# Nanobody design against a Bacillus cereus group nucleotidyltransferase

The target is a nucleotidyltransferase from the Bacillus cereus group.

Target sequence: MPRIKKIGRFCPIDDEGYIINDAHIDKIQPIFMEVIQEIKNTCCEMLQDDLHSIYIRGSIPRGIGIEGIADIDVIILVRKDPNLIDLSWRKKLEVQSLQQFNCISGVELSFHSEKEVVNSKSFSFIGFMIRTHGICLFGEDVKLSLPKYKVSQDLAYEHLIQLRKQIGQARKELIHNKGVEDIADCCRWIMKIIIRAGLALTIDREGTYSRDLYPAYVLFSKYFPEQEKNMRKALQYVIEPINDINEILLFLNTFGEWLIERAEGNSSYL

Starting nanobody, numbered sequentially along the chain: QVQLVESGGGLVQVGGSLRLSCVVSGSIPSIYNIGWYRQAPGKRREMVADILNNGLIMYAGSVKGRFTISRDNAKKTSYLQMNNVKPEDTGVYYCRLDSKGAYWGQGTQVTVSS

Computed backbone of the complex, before any changes:
Amino acid sequence: MPRIKKIGRFCPIDDEGYIINDAHIDKIQPIFMEVIQEIKNTCCEMLQDDLHSIYIRGSIPRGIGIEGIADIDVIILVRKDPNLIDLSWRKKLEVQSLQQFNCISGVELSFHSEKEVVNSKSFSFIGFMIRTHGICLFGEDVKLSLPKYKVSQDLAYEHLIQLRKQIGQARKELIHNKGVEDIADCCRWIMKIIIRAGLALTIDREGTYSRDLYPAYVLFSKYFPEQEKNMRKALQYVIEPINDINEILLFLNTFGEWLIERAEGNSSYL
Amino acid sequence: QVQLVESGGGLVQVGGSLRLSCVVSGSIPSIYNIGWYRQAPGKRREMVADILNNGLIMYAGSVKGRFTISRDNAKKTSYLQMNNVKPEDTGVYYCRLDSKGAYWGQGTQVTVSS
Repeated sequence: MPRIKKIGRFCPIDDEGYIINDAHIDKIQPIFMEVIQEIKNTCCEMLQDDLHSIYIRGSIPRGIGIEGIADIDVIILVRKDPNLIDLSWRKKLEVQSLQQFNCISGVELSFHSEKEVVNSKSFSFIGFMIRTHGICLFGEDVKLSLPKYKVSQDLAYEHLIQLRKQIGQARKELIHNKGVEDIADCCRWIMKIIIRAGLALTIDREGTYSRDLYPAYVLFSKYFPEQEKNMRKALQYVIEPINDINEILLFLNTFGEWLIERAEGNSSYL
Repeated sequence: QVQLVESGGGLVQVGGSLRLSCVVSGSIPSIYNIGWYRQAPGKRREMVADILNNGLIMYAGSVKGRFTISRDNAKKTSYLQMNNVKPEDTGVYYCRLDSKGAYWGQGTQVTVSS
């Protein structure tokens, strides 16, 4: 059984209850600077006039990125519908970055319409992430055009509304995929979703939030102590993914279904 | 059209100091990053330092603590103060402006001698 490291923290909150962005450029370890710069520069060159702004988020700008393990997570805002932009270069950049830089284990680039994020009538998770977790690396920072955010039911619903679909997608990938690495990636991916969905069920009671998996597990276990072993197992599967498809599916069909039932609203008071 | 003109390169002794300047002229975008890259013989051009349009600064690990990047917005000039230089700092130093694409200066040679 892999040992769980007790790292991470809840989002800091100001006196009025708003989430404080604790990301800072001075927290980025120097070993990550070159790869961040390379990704930023490529986005600028490939997008030209379509580019609005670029943000980094995740463990690295929060000062808890681990060399060789951390992902580079980048949000790119563009001036038109991303589906109308040639983004075929994205995958090549992601692959080349991993080949050139052994300090990281992944690169995630996500592209979003600036107007849709800033002008959204409903809760925008991308707007939330930019305001509360992002550092602007290029362009006009939309932070001042975005609201301040509290820990809210809208934030909770972001982690819950797609849970049934996400678990269904994971089952489908596990059944149709025979590669050891693909099974392990699916295991890691769905267990992260499960942990964050568990945190979202506590938001009404505690009013705190974290992107970090250990704090999420701790808070969930406080309010669902009879499910602590299941959530601990999900966290262990993130740390050391398994490739036993039947074991993963059994977990999704038991604890995953328990979580879906809590998430789906009409029975939320159970 | 943006023009970048570097100056201040030359010969410097190990442990010495040198200050590079980059004057930006032409149709300067309202939003841009400005920085310095270098290319040693036989090596790829690499980032040295960058000032983001919001004032945040990035340094390569190999120069952090020894080099300081700054800008004077009134003079449209970026500076690279190189202190405690090492032989591995030898190369051609390029000013780069990032906006809706990249603009490069022609480069200035820095040679660190023992």

All structures and binding effects here are computed estimates that only experiments could confirm.

## Trial 1: Asn33 to Leu

Asn33, in the binder's CDR1, hydrogen-bonds to the backbone of target Leu137. Changing it to Leu is predicted to be strongly deleterious, so the starting design remains the running best. The variant has no reliable docked position. Leucine's side chain cannot hydrogen-bond, which suggests that this site needs a polar group.

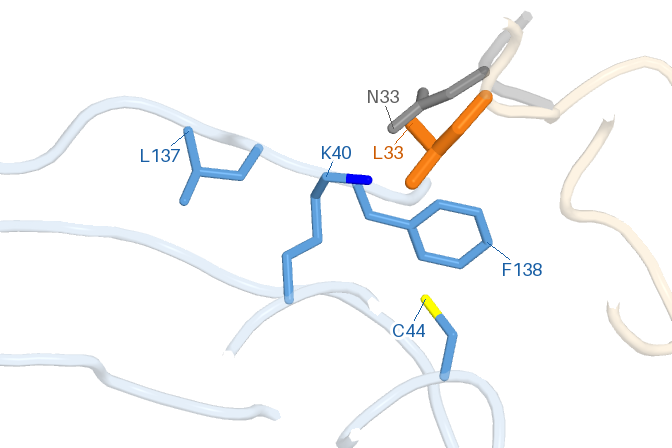
Asn33 to Leu overlaid on the earlier pose near Lys40, Leu137 and Phe138, with the old side chain gray, the new one orange and target residues blue. Each close-up shows one of several predicted models, with close polar atoms joined by dashes; a bond that most other predictions lack is treated as absent in the text.

## Trial 2: Arg96 to Tyr

In CDR3, Arg96 rests against target Asn41 and forms a salt bridge with Glu45. With Tyr here, predicted binding is much weaker, and Arg stays. No convincing complex emerges, perhaps because a rigid ring cannot replace a long, flexible, charged side chain beside this polar helix.

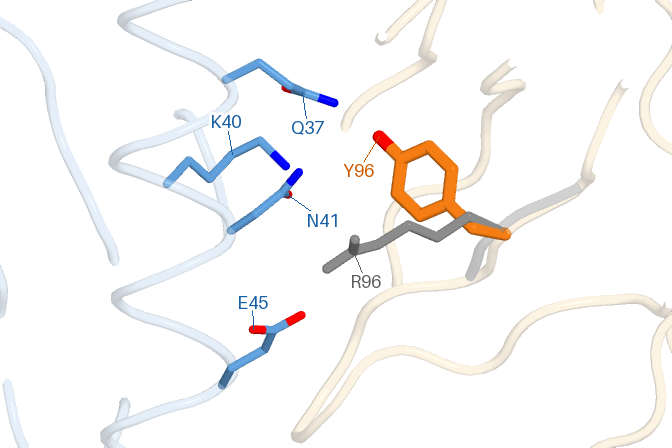
Arg96 to Tyr, superimposed on the earlier pose by target Lys40, Asn41 and Glu45.

## Trial 3: Leu56 to Val

Leu56 of CDR2 makes a hydrophobic contact with target Ile25. The Val variant is predicted to bind far worse and is dropped. Its placement is uncertain, but the shorter side chain may fail to reach Ile25.

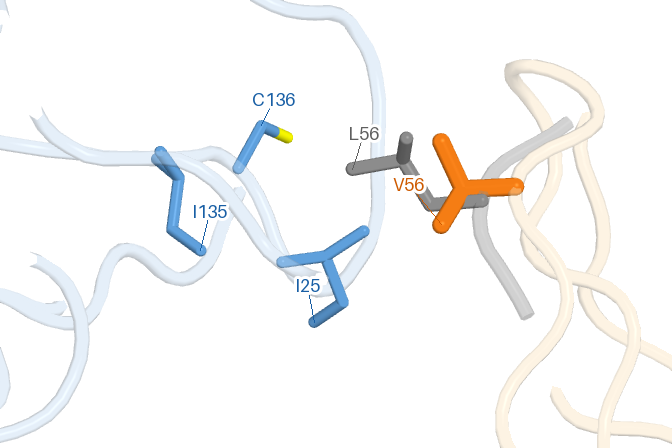
Leu56 to Val near target Ile25, Ile135 and Cys136.

## Trial 4: Asp98 to Glu

Asp98, in CDR3, only grazes target Lys40, Asn41 and Phe138. The substitution to Glu is predicted to be beneficial and gives a new running best.

Glu98 lies against target Cys44, so the extra methylene probably supplies useful reach. Binder Arg96 trades its Asn41 packing and Glu45 salt bridge for a hydrogen bond to Asn41, and comes near the like-charged target Lys40. Binder Asn53 loses its hydrogen bond to the target's Gly139 backbone.

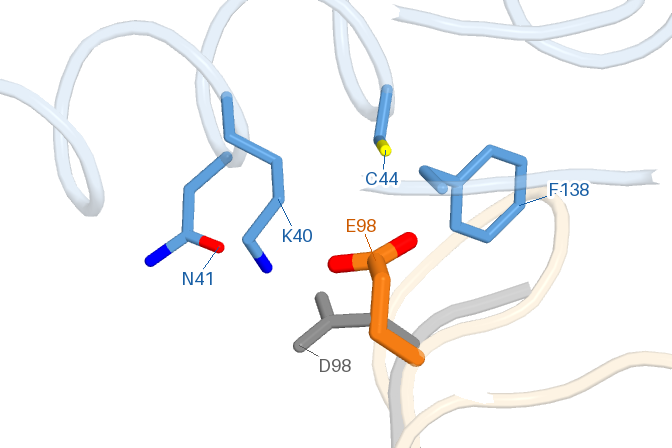
Asp98 to Glu among target Lys40, Asn41, Cys44 and Phe138.

## Trial 5: Ile31 to Phe

Ile31 of CDR1 sits against the target loop at Gly139 and Glu140. Phe is expected to hurt considerably, leaving the running best unchanged. The binder finds no well-defined pose, possibly because the ring is too bulky to fit so close to the loop.

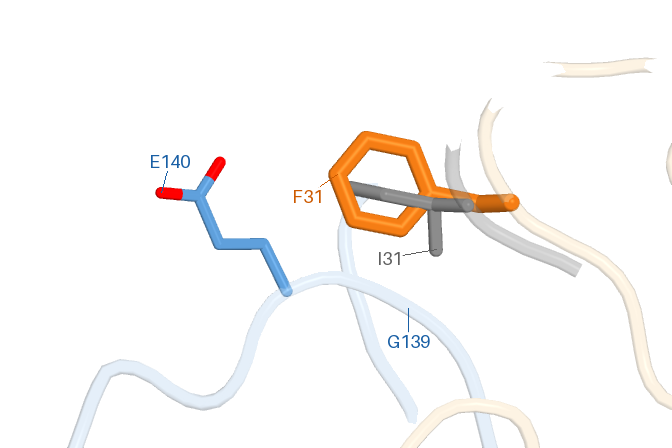
Ile31 to Phe beside target Gly139 and Glu140.

## Trial 6: Leu52 to Asn

The CDR2 residue Leu52 nestles against target Leu137. Predicted binding is far weaker with Asn, which is not kept.

Asn52 hydrogen-bonds to the target's Cys136 backbone, while binder Asn54 switches from that partner to Gly139. Binder Ile31 loses contact with target Glu140, and binder Asp50 loses its hydrogen bond to target Gln37. The new polar contacts apparently do not repay these losses and the missing hydrophobic packing.

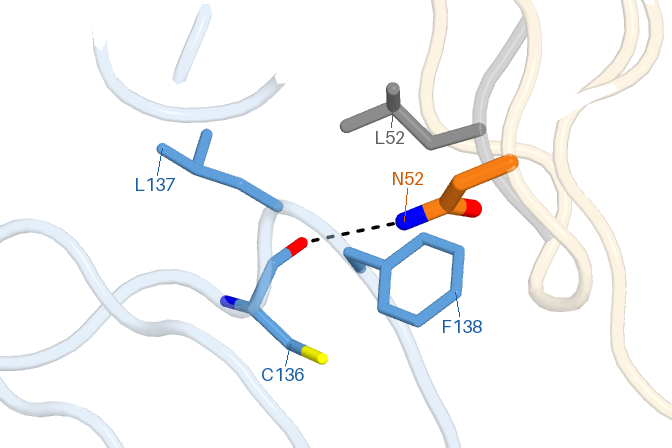
Leu52 to Asn along target Cys136, Leu137 and Phe138.

## Trial 7: Tyr59 to Ala

Tyr59, in CDR2, has only marginal contact with target Met33. The Ala variant is predicted to bind better and becomes the running best.

Ala59 is just as peripheral, so its own contacts do not explain the gain. Binder Met58 and Glu98 now both meet target Lys40, hinting that removing the ring lets the interface settle differently.

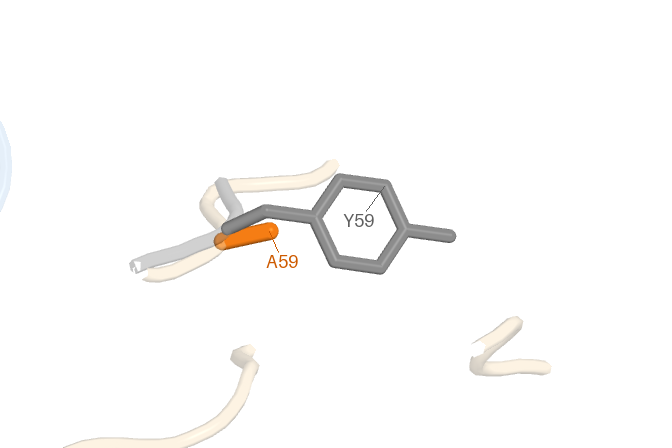
Tyr59 to Ala, with no target residue near enough to be drawn.

## Trial 8: Asn33 to Ser

Binder Asn33 still hydrogen-bonds to the backbone of target Leu137. Ser is expected to help and is carried forward in the running best.

Ser33 hydrogen-bonds to target Lys40 instead. Binder Ile31 picks up target Phe138, binder Leu52 meets Lys40, and binder Asn53 recovers its bond to the Gly139 backbone. Meanwhile, binder Met58 and Glu98 release Lys40, and binder Arg96 loses its hydrogen bond to Asn41. A smaller polar side chain probably lets CDR1 and CDR2 fit more snugly.

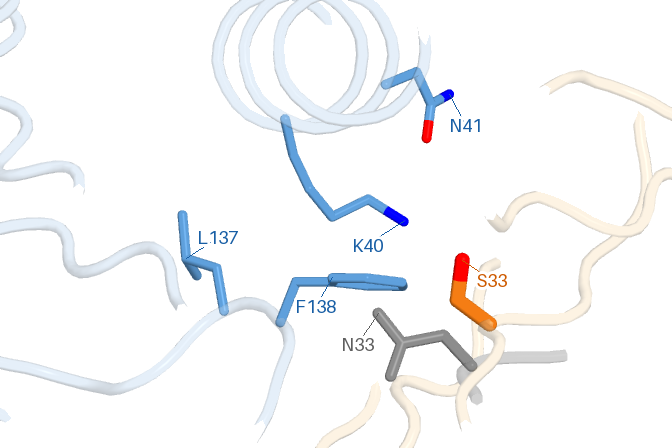
Asn33 to Ser near target Lys40, Asn41, Leu137 and Phe138.

## Trial 9: Leu52 to Asp

Binder Leu52 now contacts both Lys40 and Leu137 of the target. Asp is predicted to be highly deleterious, so Leu is retained. Although a lysine is nearby, no dependable binding mode appears. Together with the Asn result, this suggests that the position needs hydrophobic packing.

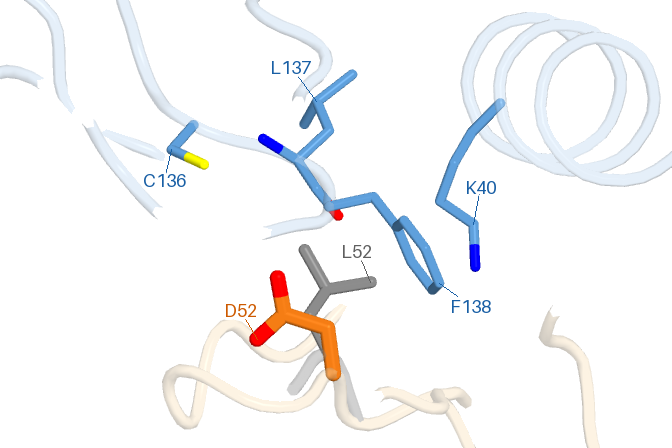
Leu52 to Asp, placed on the earlier pose by target Lys40, Cys136 and Leu137.

## Trial 10: Gly101 to Pro

Gly101, in CDR3, lightly brushes target Glu45 and Gln48. With Pro, the design is predicted to bind worse and is set aside. Pro101 still skims Gln48, but neighboring binder Lys100 loses its backbone hydrogen bond to that residue. Proline's ring likely restricts the loop shape that this bond requires.

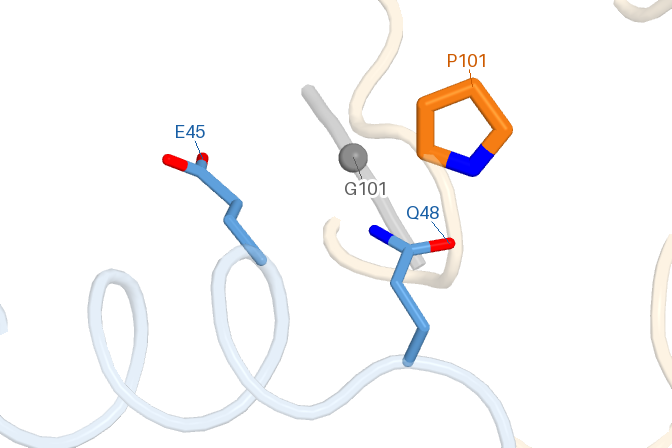
Gly101 to Pro next to target Glu45 and Gln48.

## Trial 11: Tyr32 to Thr

Tyr32 of CDR1 makes only a glancing contact with target Phe138. Thr is expected to hurt greatly, and the running best stands. The binder docks differently, with Thr32 against target Lys222 and Pro225. The small lost contact hardly explains this; the tyrosine may instead support the shape of CDR1.

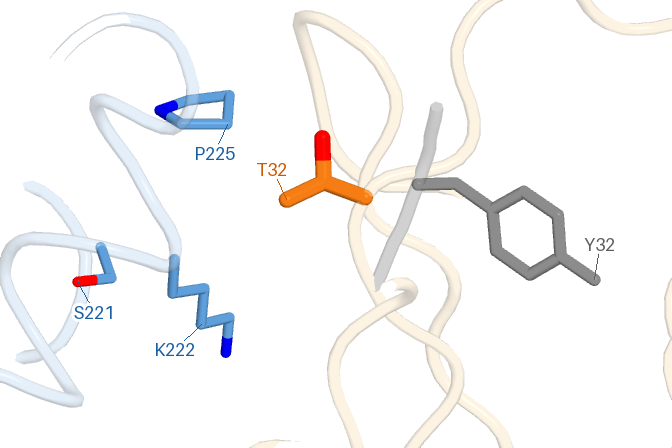
Tyr32 to Thr near target Ser221, Lys222 and Pro225, with the old binder laid onto the new pose.

## Trial 12: Lys100 to Ser

Lys100, in CDR3, lies along target Gln48 and Asp49, with a backbone hydrogen bond to Gln48 and a salt bridge to Asp49. Ser makes predicted binding much weaker and is discarded. The complex cannot be modelled reliably, plausibly because serine lacks both the length and the charge to engage this loop.

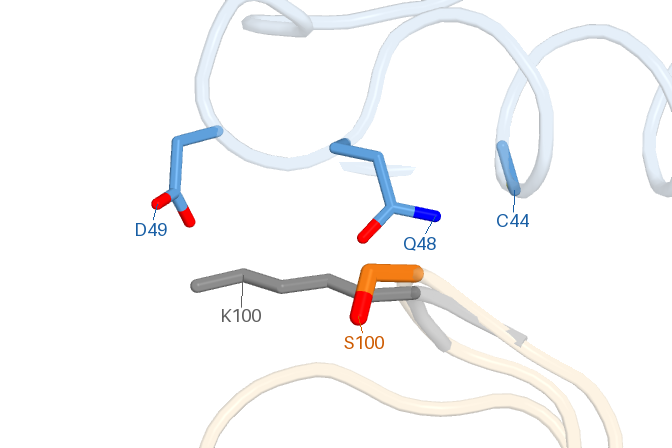
Lys100 to Ser, overlaid on the earlier pose near target Cys44, Gln48 and Asp49.

## Trial 13: Ser33 to Asp

Binder Ser33 hydrogen-bonds to target Lys40. The Asp variant is predicted to bind much worse, so Ser stays.

Asp33 forms a salt bridge with Lys40 and touches target Phe138, and binder Arg96 regains its hydrogen bond to Asn41. However, the contacts that arrived with Ser at binder Ile31, Leu52 and Asn53 all disappear. A larger, charged group probably disturbs the fit more than the salt bridge can offset.

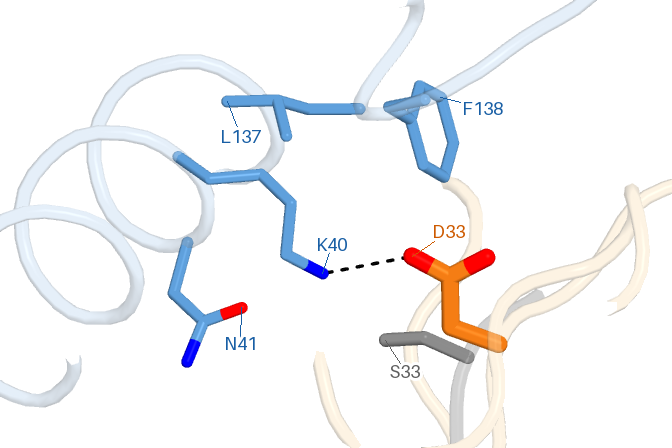
Ser33 to Asp among target Lys40, Asn41, Leu137 and Phe138.

## Trial 14: Ser99 to Tyr

Ser99 of CDR3 is only just in contact with target Cys44 and Phe138. Tyr is predicted to be severely deleterious and is not adopted. No credible pose results, so the light contact may not mean there is room for a ring.

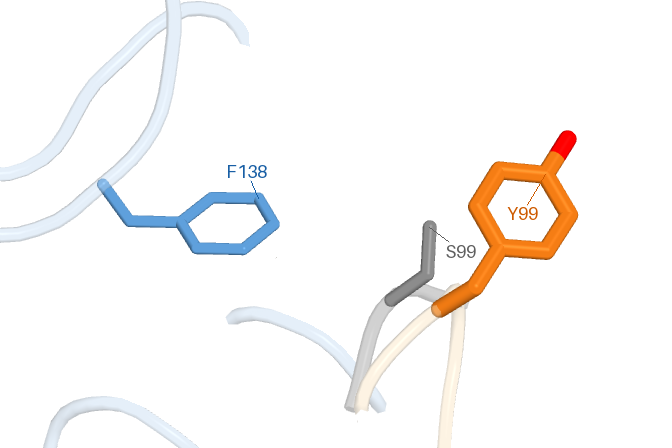
Ser99 to Tyr, superimposed on the earlier pose beside target Phe138.

## Trial 15: Asn53 to Ala

Asn53, in CDR2, hydrogen-bonds to the backbone of target Gly139. Ala is expected to hurt substantially, and Asn remains. The variant's docking is unresolved. Losing the amide may be responsible, although Trial 4 tolerates losing this bond, so Asn53 may also shape its own loop.

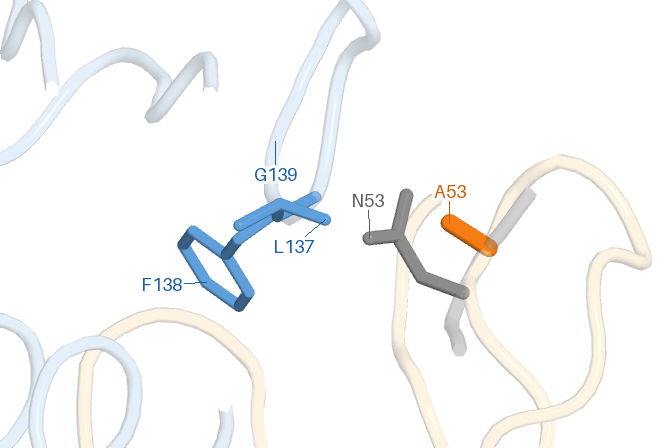
Asn53 to Ala near target Leu137, Phe138 and Gly139.

## Trial 16: Asn54 to Tyr

Asn54 of CDR2 hydrogen-bonds to the backbone of target Cys136. Predicted binding is far weaker with Tyr, and the running best is unchanged. The binder cannot be placed with confidence, perhaps because a bulky ring cannot approach the strand as a compact amide does.

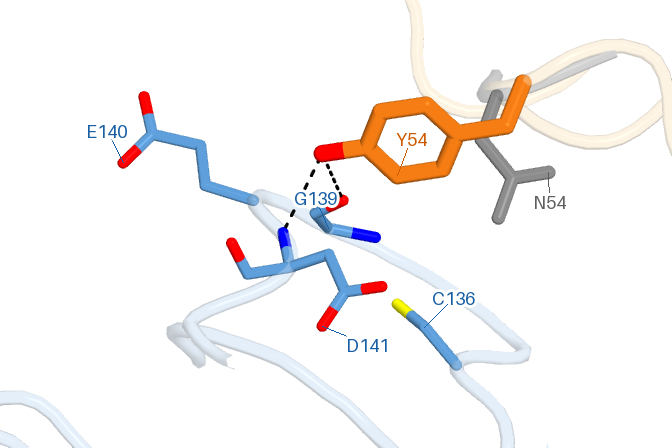
Asn54 to Tyr by target Cys136, Gly139, Glu140 and Asp141.

## The final design

The overall best comes from Trial 8 and combines Asn33 to Ser, Tyr59 to Ala and Asp98 to Glu. It is predicted to bind far better than the starting design, with a confidently modelled interface.

Final sequence: QVQLVESGGGLVQVGGSLRLSCVVSGSIPSIYSIGWYRQAPGKRREMVADILNNGLIMAAGSVKGRFTISRDNAKKTSYLQMNNVKPEDTGVYYCRLESKGAYWGQGTQVTVSS

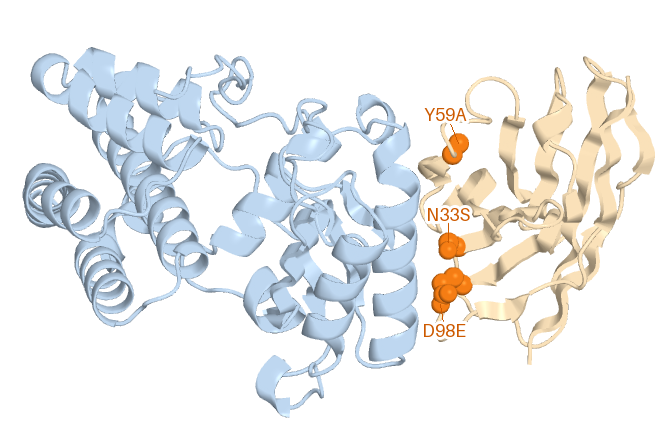
The final complex, with the target pale blue, the binder pale orange and side chains that differ from the start as orange spheres.

## What this target wants from a binder

Along the target's strand and loop from Cys136 to Glu140, the predictions favor binder Asn53 and Asn54 for backbone hydrogen bonds, with aliphatic packing from Ile31 and Leu52. Nearby, target Ile25 is better served by Leu than Val at binder position 56.

On the helix, target Lys40 favors a small, neutral hydrogen-bonding partner, binder Ser33. Binder Arg96 and Glu98 offer long side chains to target Asn41, Cys44 and Glu45, while binder Lys100 pairs with target Asp49. Binder Tyr37, Met47, Asp50 and Met58 surround target Gln37 in the model but are untested.

Elsewhere on the binder, the predictions favor keeping Tyr32 and Gly101 and having Ala at 59. They disfavor aromatic rings at 31, 54, 96 and 99, polar replacements for Leu52, and Leu or Asp at 33, even though that Asp makes a salt bridge.